# How a nanobody meets an HTH cro/C1-type domain

The nanobody covers a largely acidic patch of helices and loops, where aspartates lie beside a few hydrophobic side chains. This surface belongs to our target, an HTH cro/C1-type domain-containing protein from Actinomycetes.

Target sequence: MAALLREALGGSLRRVRTDQGRTLREVSTDARVSLGYLSEIERGQKEASSELLSAICHALDVEVADLLLDVSTAMRRRTTIAEDTKVVIPPPADSAAAGRPRGTSALSAA

Starting nanobody (VHH): QVQLQESGGGLVQAGGSLRLSCTTSGRTSVIKASSWFRQAPGEEREFVGAISERNGRPYYADSVKGRFTISRDNAKNTFYLQMNSLKTEDTAVYYCAAGLNLLGLRNTDGYDYWGQGTQVTVSS

Co-folded model of the target and the binder:
């Protein structure tokens, strides 16, 4: 359970950073955290304190609340994908160009 | 509710310049990211650039870096795409979009509100 959360949080941070076209070095400098530590956080090998998470999110120009919503969505998507795609070789980590599903599909009904 | 309207599209010669405008209305305070996408015939919608509404940081696709500039006029609820050194490959329908966060900057899924599009045609 905790490892899954750490991995989802790290994955969300990495997706935001890479989607913005920013390097680990650039973001670690802005967040005032070592490059190695940020890398470990993104890979789910370390857990960020609330202060550090806030600094990383500030460097990425996102609110912590929005990141946590993305984490929640990613955790639900991982559960859904595992059930729906059990017969498929697992894709590479979600660094592929996968669209994030919105949580409210009913909003688009015309 | 947020509405977006593009303007400023048209026909321009290669090497020329054009400025697109996107006027936003409604609950504009919820907008955290403002962006431009484009779609050439038969192609997928392609990211052009975005600007953070929180700190003004711009983001650009590699294909337009150095030629295109995104800016914002907060007093007018309008953001712009200044396109310089235009090429025939820039011909497309240009869409403005607005999102509630910066999490999916380069992906259409990251934006909740879209304009109807404005045609830009670059002739050689």
């Amino acid at each position: 359970m905790a490892a899954l959360l750490r991995e989802a949080l790290g994955g969300s941070l990495r997706r935001v950073r890479t989607d913005q076209g920013r390097t680990l070095r650039e973001v670690s400098t802005d967040a005032r955290v070592s490059l190695g530590y940020l890398s470990e956080i993104e890979r789910g090998q370390k857990e960020a304190s609330s202060e550090l998470l806030s600094a990383i999110c500030h460097a990425l120009d996102v609110e912590v609340a929005d990141l946590l919503l993305d984490v929640s969505t990613a955790m639900r998507r991982r559960t859904t994908i595992a059930e729906d795609t059990k017969v498929v070789i697992p894709p590479p980590a979600d660094s592929a160009a996968a669209g994030r599903p919105r949580g409210t599909s009913a909003l688009s009904a015309a | 509710q947020v509405q977006l309207q593009e303007s400023g599209g048209g026909l321009v010669q290669a090497g020329g310049s054009l400025r697109l405008s996107c006027t936003t209305s409604g609950r504009t305070s919820v907008i955290k990211a403002s962006s431009w996408f484009r779609q050439a015939p038969g192609e997928e919608r392609e990211f052009v650039g975005a600007i953070s509404e929180r700190n003004g940081r711009p983001y650009y696709a590699d294909s337009v870096k150095g030629r295109f500039t995104i800016s914002r006029d907060n007093a007018k609820n309008t953001f712009y795409l200044q396109m310089n050194s235009l090429k025939t490959e820039d011909t497309a329908v240009y869409y403005c979009a607005a999102g509630l966060n910066l999490l999916g900057l380069r992906n259409t899924d990251g934006y909740d509100y879209w304009g109807q599009g404005t045609q830009v045609t670059v002739s050689s």

Numbering runs sequentially along each chain and follows no antibody scheme. All structures and changes in binding here are computed, and none has been checked by measurement.

At the start, the binder's CDR2 loop gathers around target D61, while CDR3 reaches target V16, D19, Q20, D61, V62, D66 and L67. Every substitution is made in the binder, on the best design so far.

## 1. Position 109

Binder D109, in CDR3, has no steady contact with the target. Compare D to G at position 109 with the starting design: which binds more tightly?

Prediction: Neither; they look equivalent. Glycine makes no lasting contact either, so the carboxylate seems dispensable. The starting design stays.

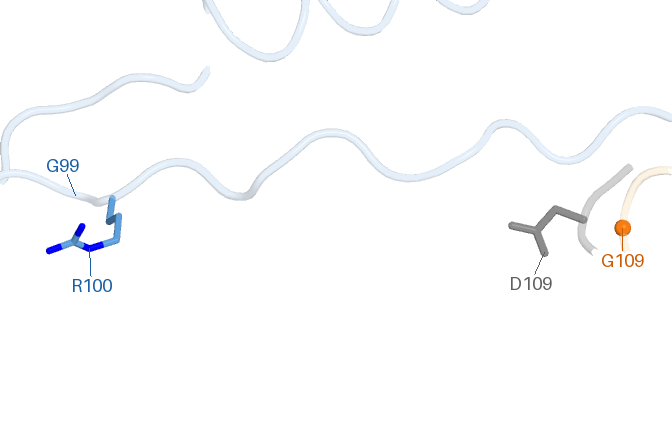
D to G at position 109, with the old side chain gray, the new residue orange, and target G99 and R100 blue. Only one of the repeated predictions is pictured each time, with dashes for its possible hydrogen bonds; the description keeps to bonds found in a majority of the models.

## 2. Position 55

Binder N55, in CDR2, hydrogen-bonds to target D61. If N to S at position 55 were adopted, would it be worth keeping?

Prediction: Yes, binding improves, and S55 is carried forward. Serine bonds to the same aspartate, so the contacts alone do not explain the gain. Its shorter side chain may fit that bond more easily.

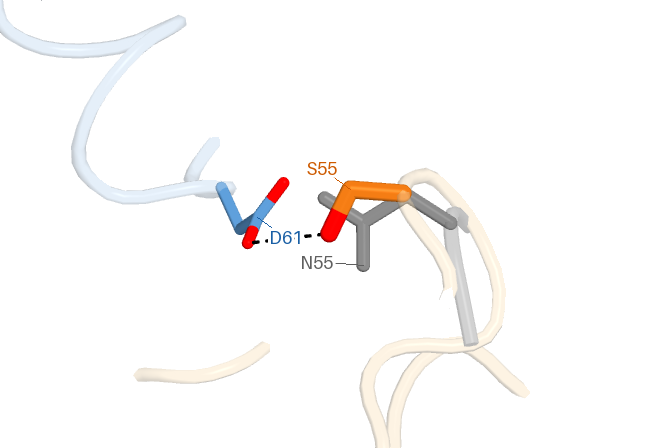
N to S at position 55, with target D61.

## 3. Position 54

In the current model, binder R54 in CDR2 only grazes target H58, D61, V62 and E63. Would R to E at position 54 make the binder better?

Prediction: Probably not; it looks worse, and R54 stays. Glutamate just brushes target D61. The likely cost is placing a negative charge beside an acid that a positive charge had complemented.

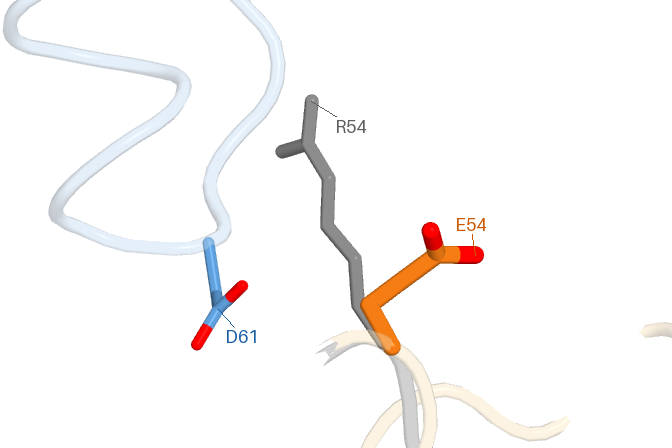
R to E at position 54, with target D61 and the old binder laid onto the new pose.

## 4. Position 112

Binder D112, in CDR3, has no regular partner on the target. Assuming a variant with D to N at position 112 were built, would it beat the best design so far?

Prediction: Probably not; they would be even. Asparagine also finds no partner, which suggests that this charge matters little. D112 stays.

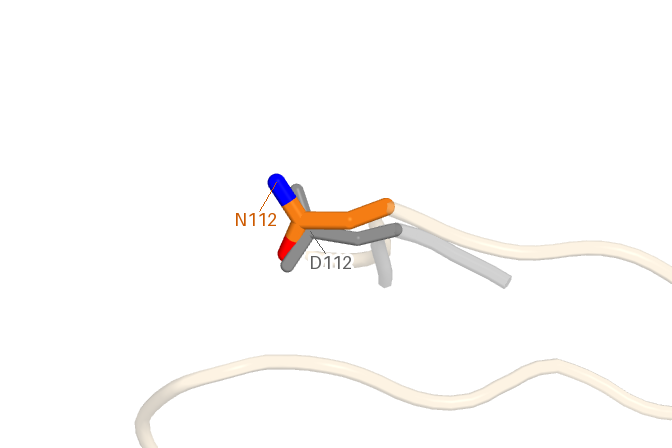
D to N at position 112, with no target residue near enough to draw.

## 5. Positions 34, 104, 105 and 112

Take S to V at position 34 in CDR1, plus G to S at 104, L to I at 105 and D to N at 112 in CDR3. Binder G104 brushes target D19, while L105 hydrogen-bonds to it through the backbone and rests against target Q20. The other two lack steady contacts. Does this combination bring stronger binding?

Prediction: Yes, much stronger, and all four are carried forward. Binder I105 keeps leucine's contacts and adds packing against target D19. Binder S104 still only brushes that residue, and V34 and N112 remain unengaged. Elsewhere, binder R54 gains packing against target H58, and binder L103 against target L67.

Isoleucine branches nearer the backbone and may fit more snugly, but no single substitution can be credited.

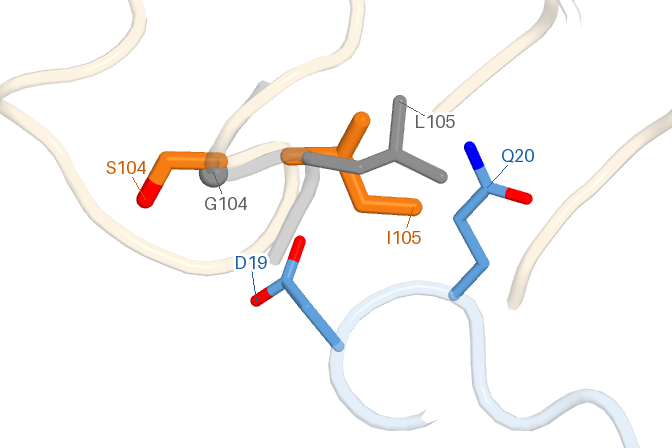
L to I at position 105 and G to S at 104, with target D19 and Q20.

## 6. Position 30

Binder V30, in CDR1, makes no lasting target contact. Would you keep V to I at position 30 or drop it?

Prediction: Either way; binding hardly shifts. The extra carbon finds nothing on the target to hold, and binder R57 loses its packing against target R22 at no evident cost. V30 stays.

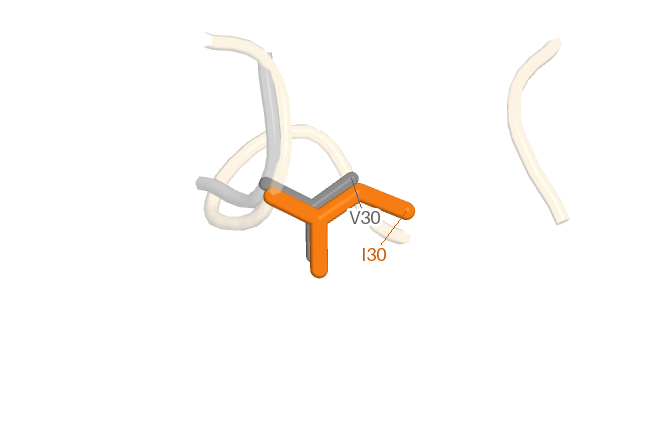
V to I at position 30, with no target residue within drawing range.

## 7. Position 105

Binder I105 lies against target D19 and Q20, with a backbone hydrogen bond to the former. Compare I to D at position 105 with the best design so far: which binds more tightly?

Prediction: The best design so far, by a wide margin. The variant cannot be placed reliably on the target. Aspartate probably sacrifices packing while repelling target D19.

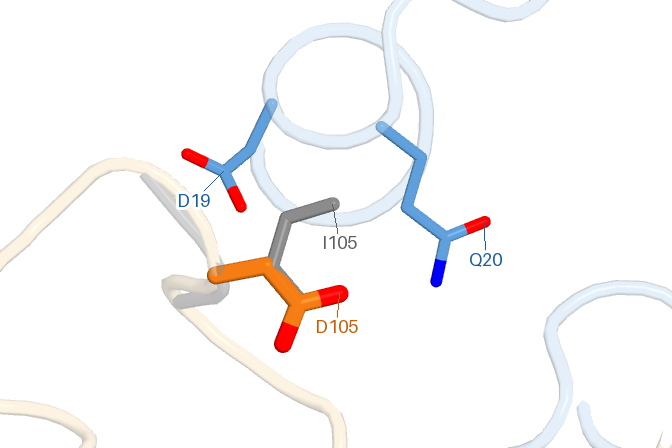
I to D at position 105, laid onto the earlier pose, with target D19 and Q20.

## 8. Positions 55, 59, 101 and 106

Consider S to Y at position 55, Y to F at 59, N to Q at 101 and R to S at 106. In CDR2, S55 bonds to target D61 and Y59 leans on target Q20. In CDR3, N101 grazes target D66, while R106 lies against target D19 and bonds to its backbone. Would this set be worth keeping?

Prediction: No, binding declines sharply, and no dependable pose emerges. Tyrosine may crowd target D61, and serine may be too short to replace arginine, but the effects cannot be separated.

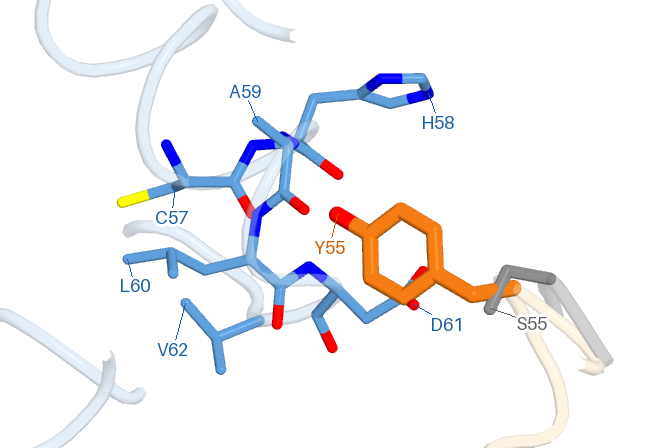
S to Y at position 55, laid onto the earlier pose, with target C57 through V62.

## 9. Positions 99, 102, 109 and 110

Within CDR3, take G to A at position 99, L to G at 102, D to E at 109 and G to A at 110. Only L102 has a steady contact, packing against target D61. Would these make the binder better?

Prediction: Probably not; it looks far worse. Binder G102 merely skims target V62, and the other three remain unengaged. Binder L103 gains packing against target V16 and D70, while binder R57 loses it against target R22. Removing leucine's bulk and redistributing glycines may unsettle the loop.

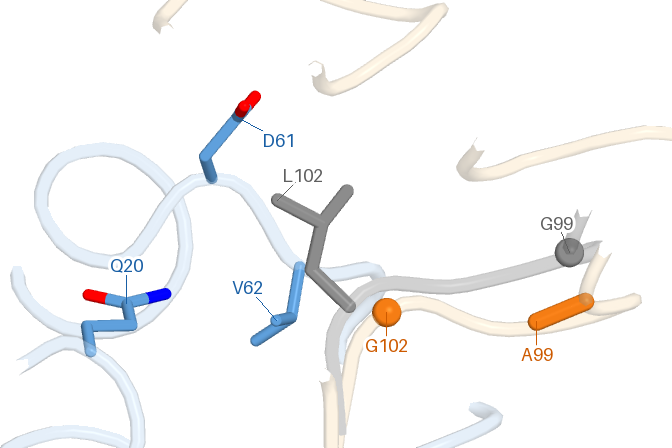
L to G at position 102 and G to A at 99, with target Q20, D61 and V62.

## 10. Positions 57, 59, 103 and 106

Now take R to K at position 57, Y to S at 59, L to H at 103 and R to H at 106. Binder R57 forms salt bridges with target E26 and D30 and lies against target R22 despite their like charges. Binder L103 nestles against target V62, D66 and L67, while binder Y59 and R106 hold target Q20 and D19. Would this variant beat the best design so far?

Prediction: Probably not; it would fall far short. Its pose is too uncertain to read contacts from. Losing leucine's hydrophobic surface and arginine's reach could both contribute.

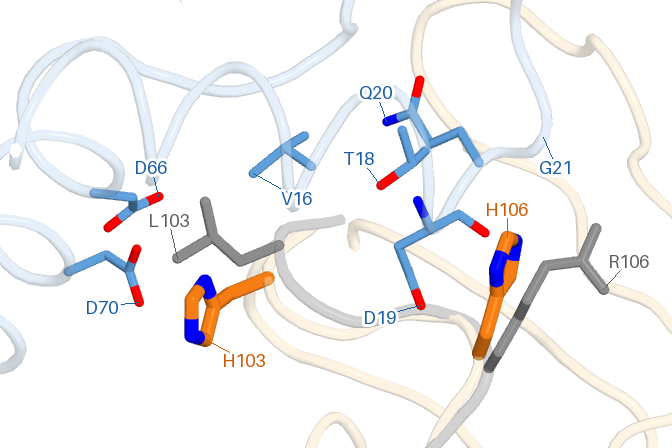
L to H at position 103 and R to H at 106, laid onto the earlier pose, with target residues including V16, D19 and D66.

## 11. Positions 32, 101, 104 and 105

This variant has K to R at position 32, N to T at 101, S to G at 104 and I to L at 105. Binder K32, in CDR1, has no steady partner. Binder N101 and S104 graze target D66 and D19 respectively, and binder I105 holds target D19 and Q20. Does stronger binding result?

Prediction: No, binding weakens greatly. The pose shifts, and although binder T101 gains a hydrogen bond to target D66, binder L105 loses packing against target D19 while keeping the other contacts. Undoing two substitutions from variant 5 may be responsible, though neither is isolated.

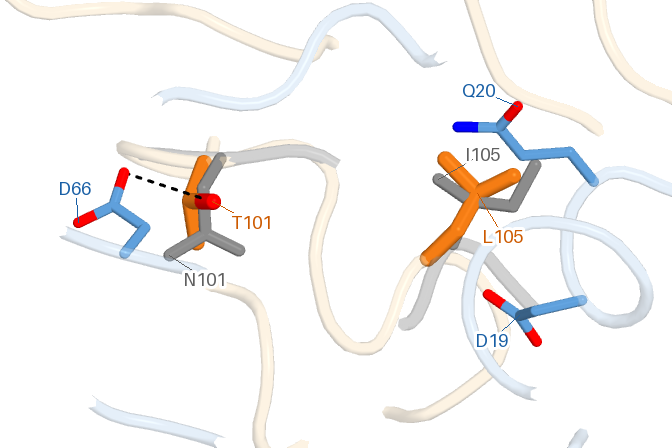
I to L at position 105 and N to T at 101, with target D19, Q20 and D66.

## 12. Positions 52, 54, 57 and 105

Consider S to N at position 52, R to N at 54, R to H at 57 and I to H at 105. Binder S52 hydrogen-bonds to target D61. Binder R54 forms a salt bridge with that aspartate, and also bonds to and packs against target H58. Binder R57 pairs with target E26 and D30, and binder I105 covers target D19 and Q20. Keep this variant or drop it?

Prediction: Drop it; binding suffers badly. No trustworthy pose is found. Removing two positive charges that face acids is a plausible part of the cause.

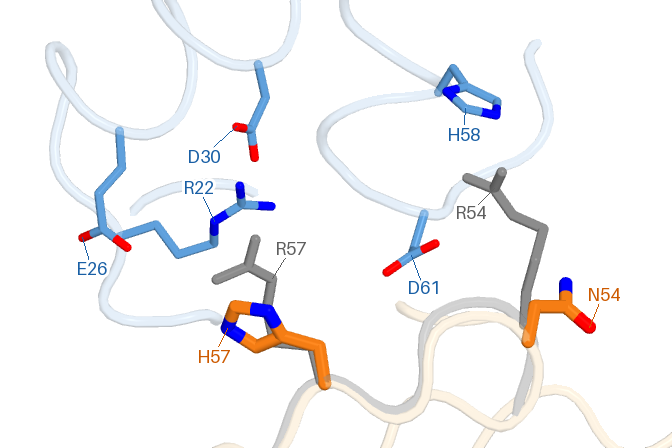
R to H at position 57 and R to N at 54, laid onto the earlier pose, with target R22, E26, D30, H58 and D61.

## 13. Position 52

Binder S52, in CDR2, offers target D61 a hydrogen bond. Compare S to L at position 52 with the best design so far: which binds more tightly?

Prediction: The best design so far, by a long way. Leucine presses against target D61, but its side chain cannot hydrogen-bond. Binder R54 also loses its hold on target H58, and a new salt bridge from binder K32 to target E63 does not compensate. Covering a carboxylate while removing its partner is probably costly.

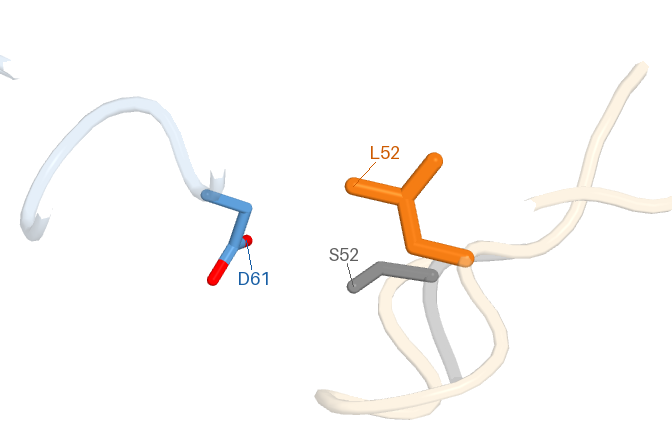
S to L at position 52, with target D61.

## 14. Position 109

Binder D109 still lacks a steady target contact. Would D to E at position 109, on its own, be worth keeping?

Prediction: Not especially; binding barely changes, and D109 stays. Glutamate finds no partner, while packing lapses between binder R54 and target H58, and between binder L102 and target D61. Those contacts seem expendable, and variant 9 probably owes its decline to its other substitutions.

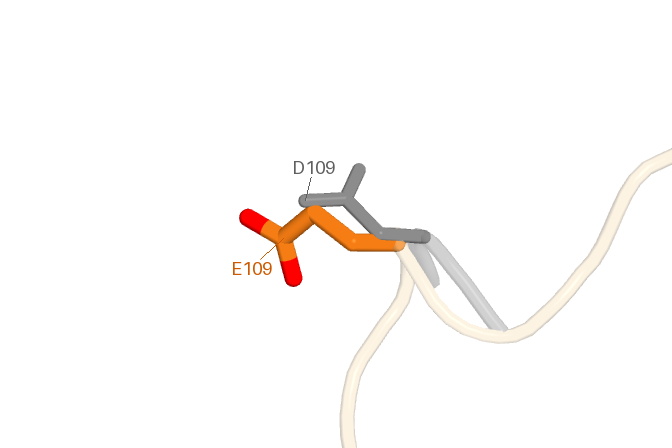
D to E at position 109, with no target residue close enough to show.

## 15. Positions 52, 54, 103 and 106

Take S to Y at position 52, R to K at 54, L to E at 103 and R to Y at 106. Binder S52 and R54 hold target D61, with R54 also engaging target H58. Binder L103 covers target V62, D66 and L67, and binder R106 holds target D19. Would these make the binder better?

Prediction: Probably not; it looks much worse, with no credible placement on the target. Glutamate would face hydrophobic and acidic neighbours, and tyrosine may be too large at 52, though neither is tested alone.

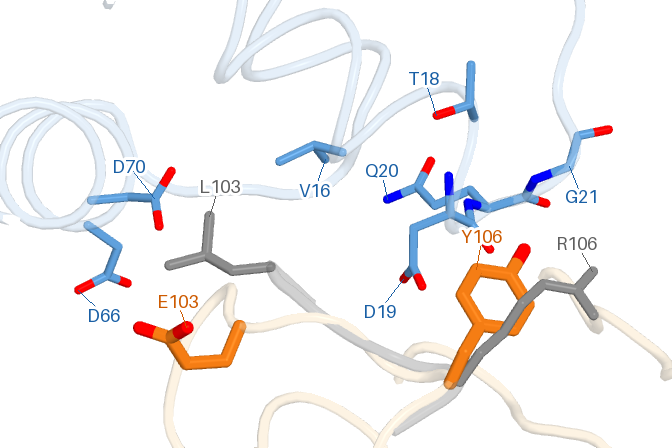
L to E at position 103 and R to Y at 106, laid onto the earlier pose, with target residues including V16, D19, D66 and D70.

## 16. Position 33

Binder A33, in CDR1, has no persistent target contact. Assuming a variant with A to V at position 33 were built, would it beat the best design so far?

Prediction: Most likely, yes, and V33 is carried forward. Valine makes no steady contact either, so the contacts leave the gain unexplained. It might help brace the neighbouring loops.

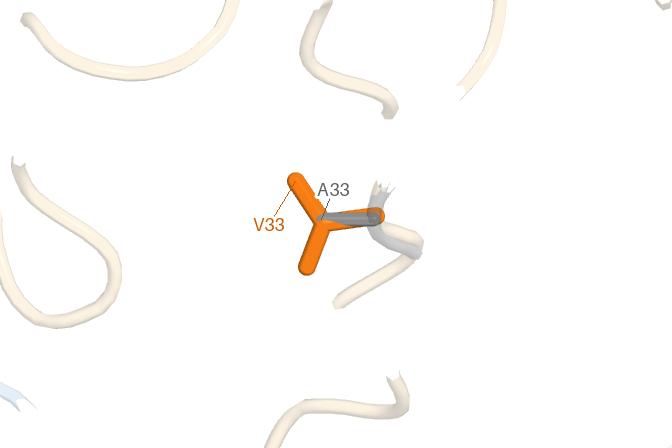
A to V at position 33, with no target residue near enough to draw.

## 17. Positions 52, 54, 59 and 103

Consider S to R at position 52, R to K at 54, Y to Q at 59 and L to E at 103. Binder S52 and R54 engage target D61, binder Y59 rests on target Q20, and binder L103 meets target V62, D66 and L67. Does this set bring stronger binding?

Prediction: No, binding weakens severely, and the pose is unresolved. Arginine may overcrowd position 52 despite its suitable charge, and glutamate may repel target D66. Any of the four could contribute.

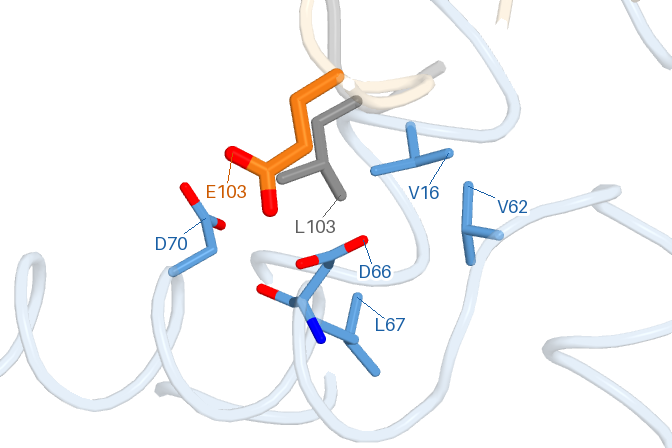
L to E at position 103, laid onto the earlier pose, with target V16, V62, D66, L67 and D70.

## What this target wants

The best design overall is variant 16, predicted to bind far better than the start. It carries A to V at position 33, S to V at 34, N to S at 55, G to S at 104, L to I at 105 and D to N at 112.

Final sequence: QVQLQESGGGLVQAGGSLRLSCTTSGRTSVIKVVSWFRQAPGEEREFVGAISERSGRPYYADSVKGRFTISRDNAKNTFYLQMNSLKTEDTAVYYCAAGLNLLSIRNTDGYNYWGQGTQVTVSS

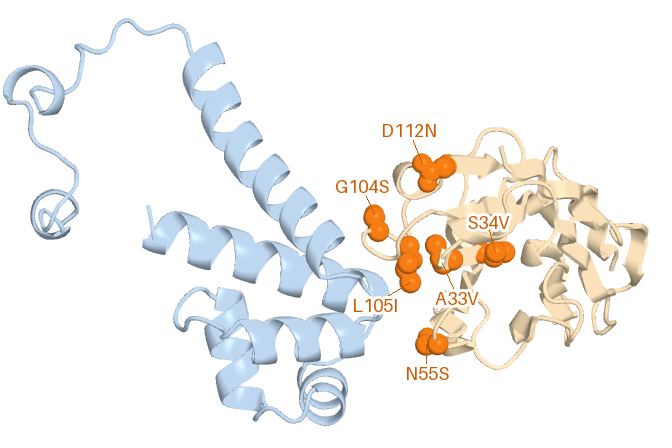
The final complex, with the target pale blue, the binder pale orange and the side chains that differ from the start as orange spheres.

In CDR2, the predictions favor small hydrogen-bond donors at 52 and 55 and arginine at 54, all around target D61. The best design also retains R57 facing target E26 and D30, and aromatic Y59 against target Q20, though neither is changed alone.

In CDR3, they favor hydrophobic side chains: L103 against target V62, D66 and L67, and I105 against target D19 and Q20. Binder L102 rests on target D61, and binder R106 reaches the backbone of target D19. Of these four positions, only 105 is varied by itself. Away from direct contact, valine is favored at 33, while the single substitutions at 30, 109 and 112 make little difference.

The predictions argue against acidic side chains at 54 or 105, a bulky hydrophobic one at 52 and, less certainly, polar or charged ones at 103. They also disfavor replacing several of the main contact residues at once.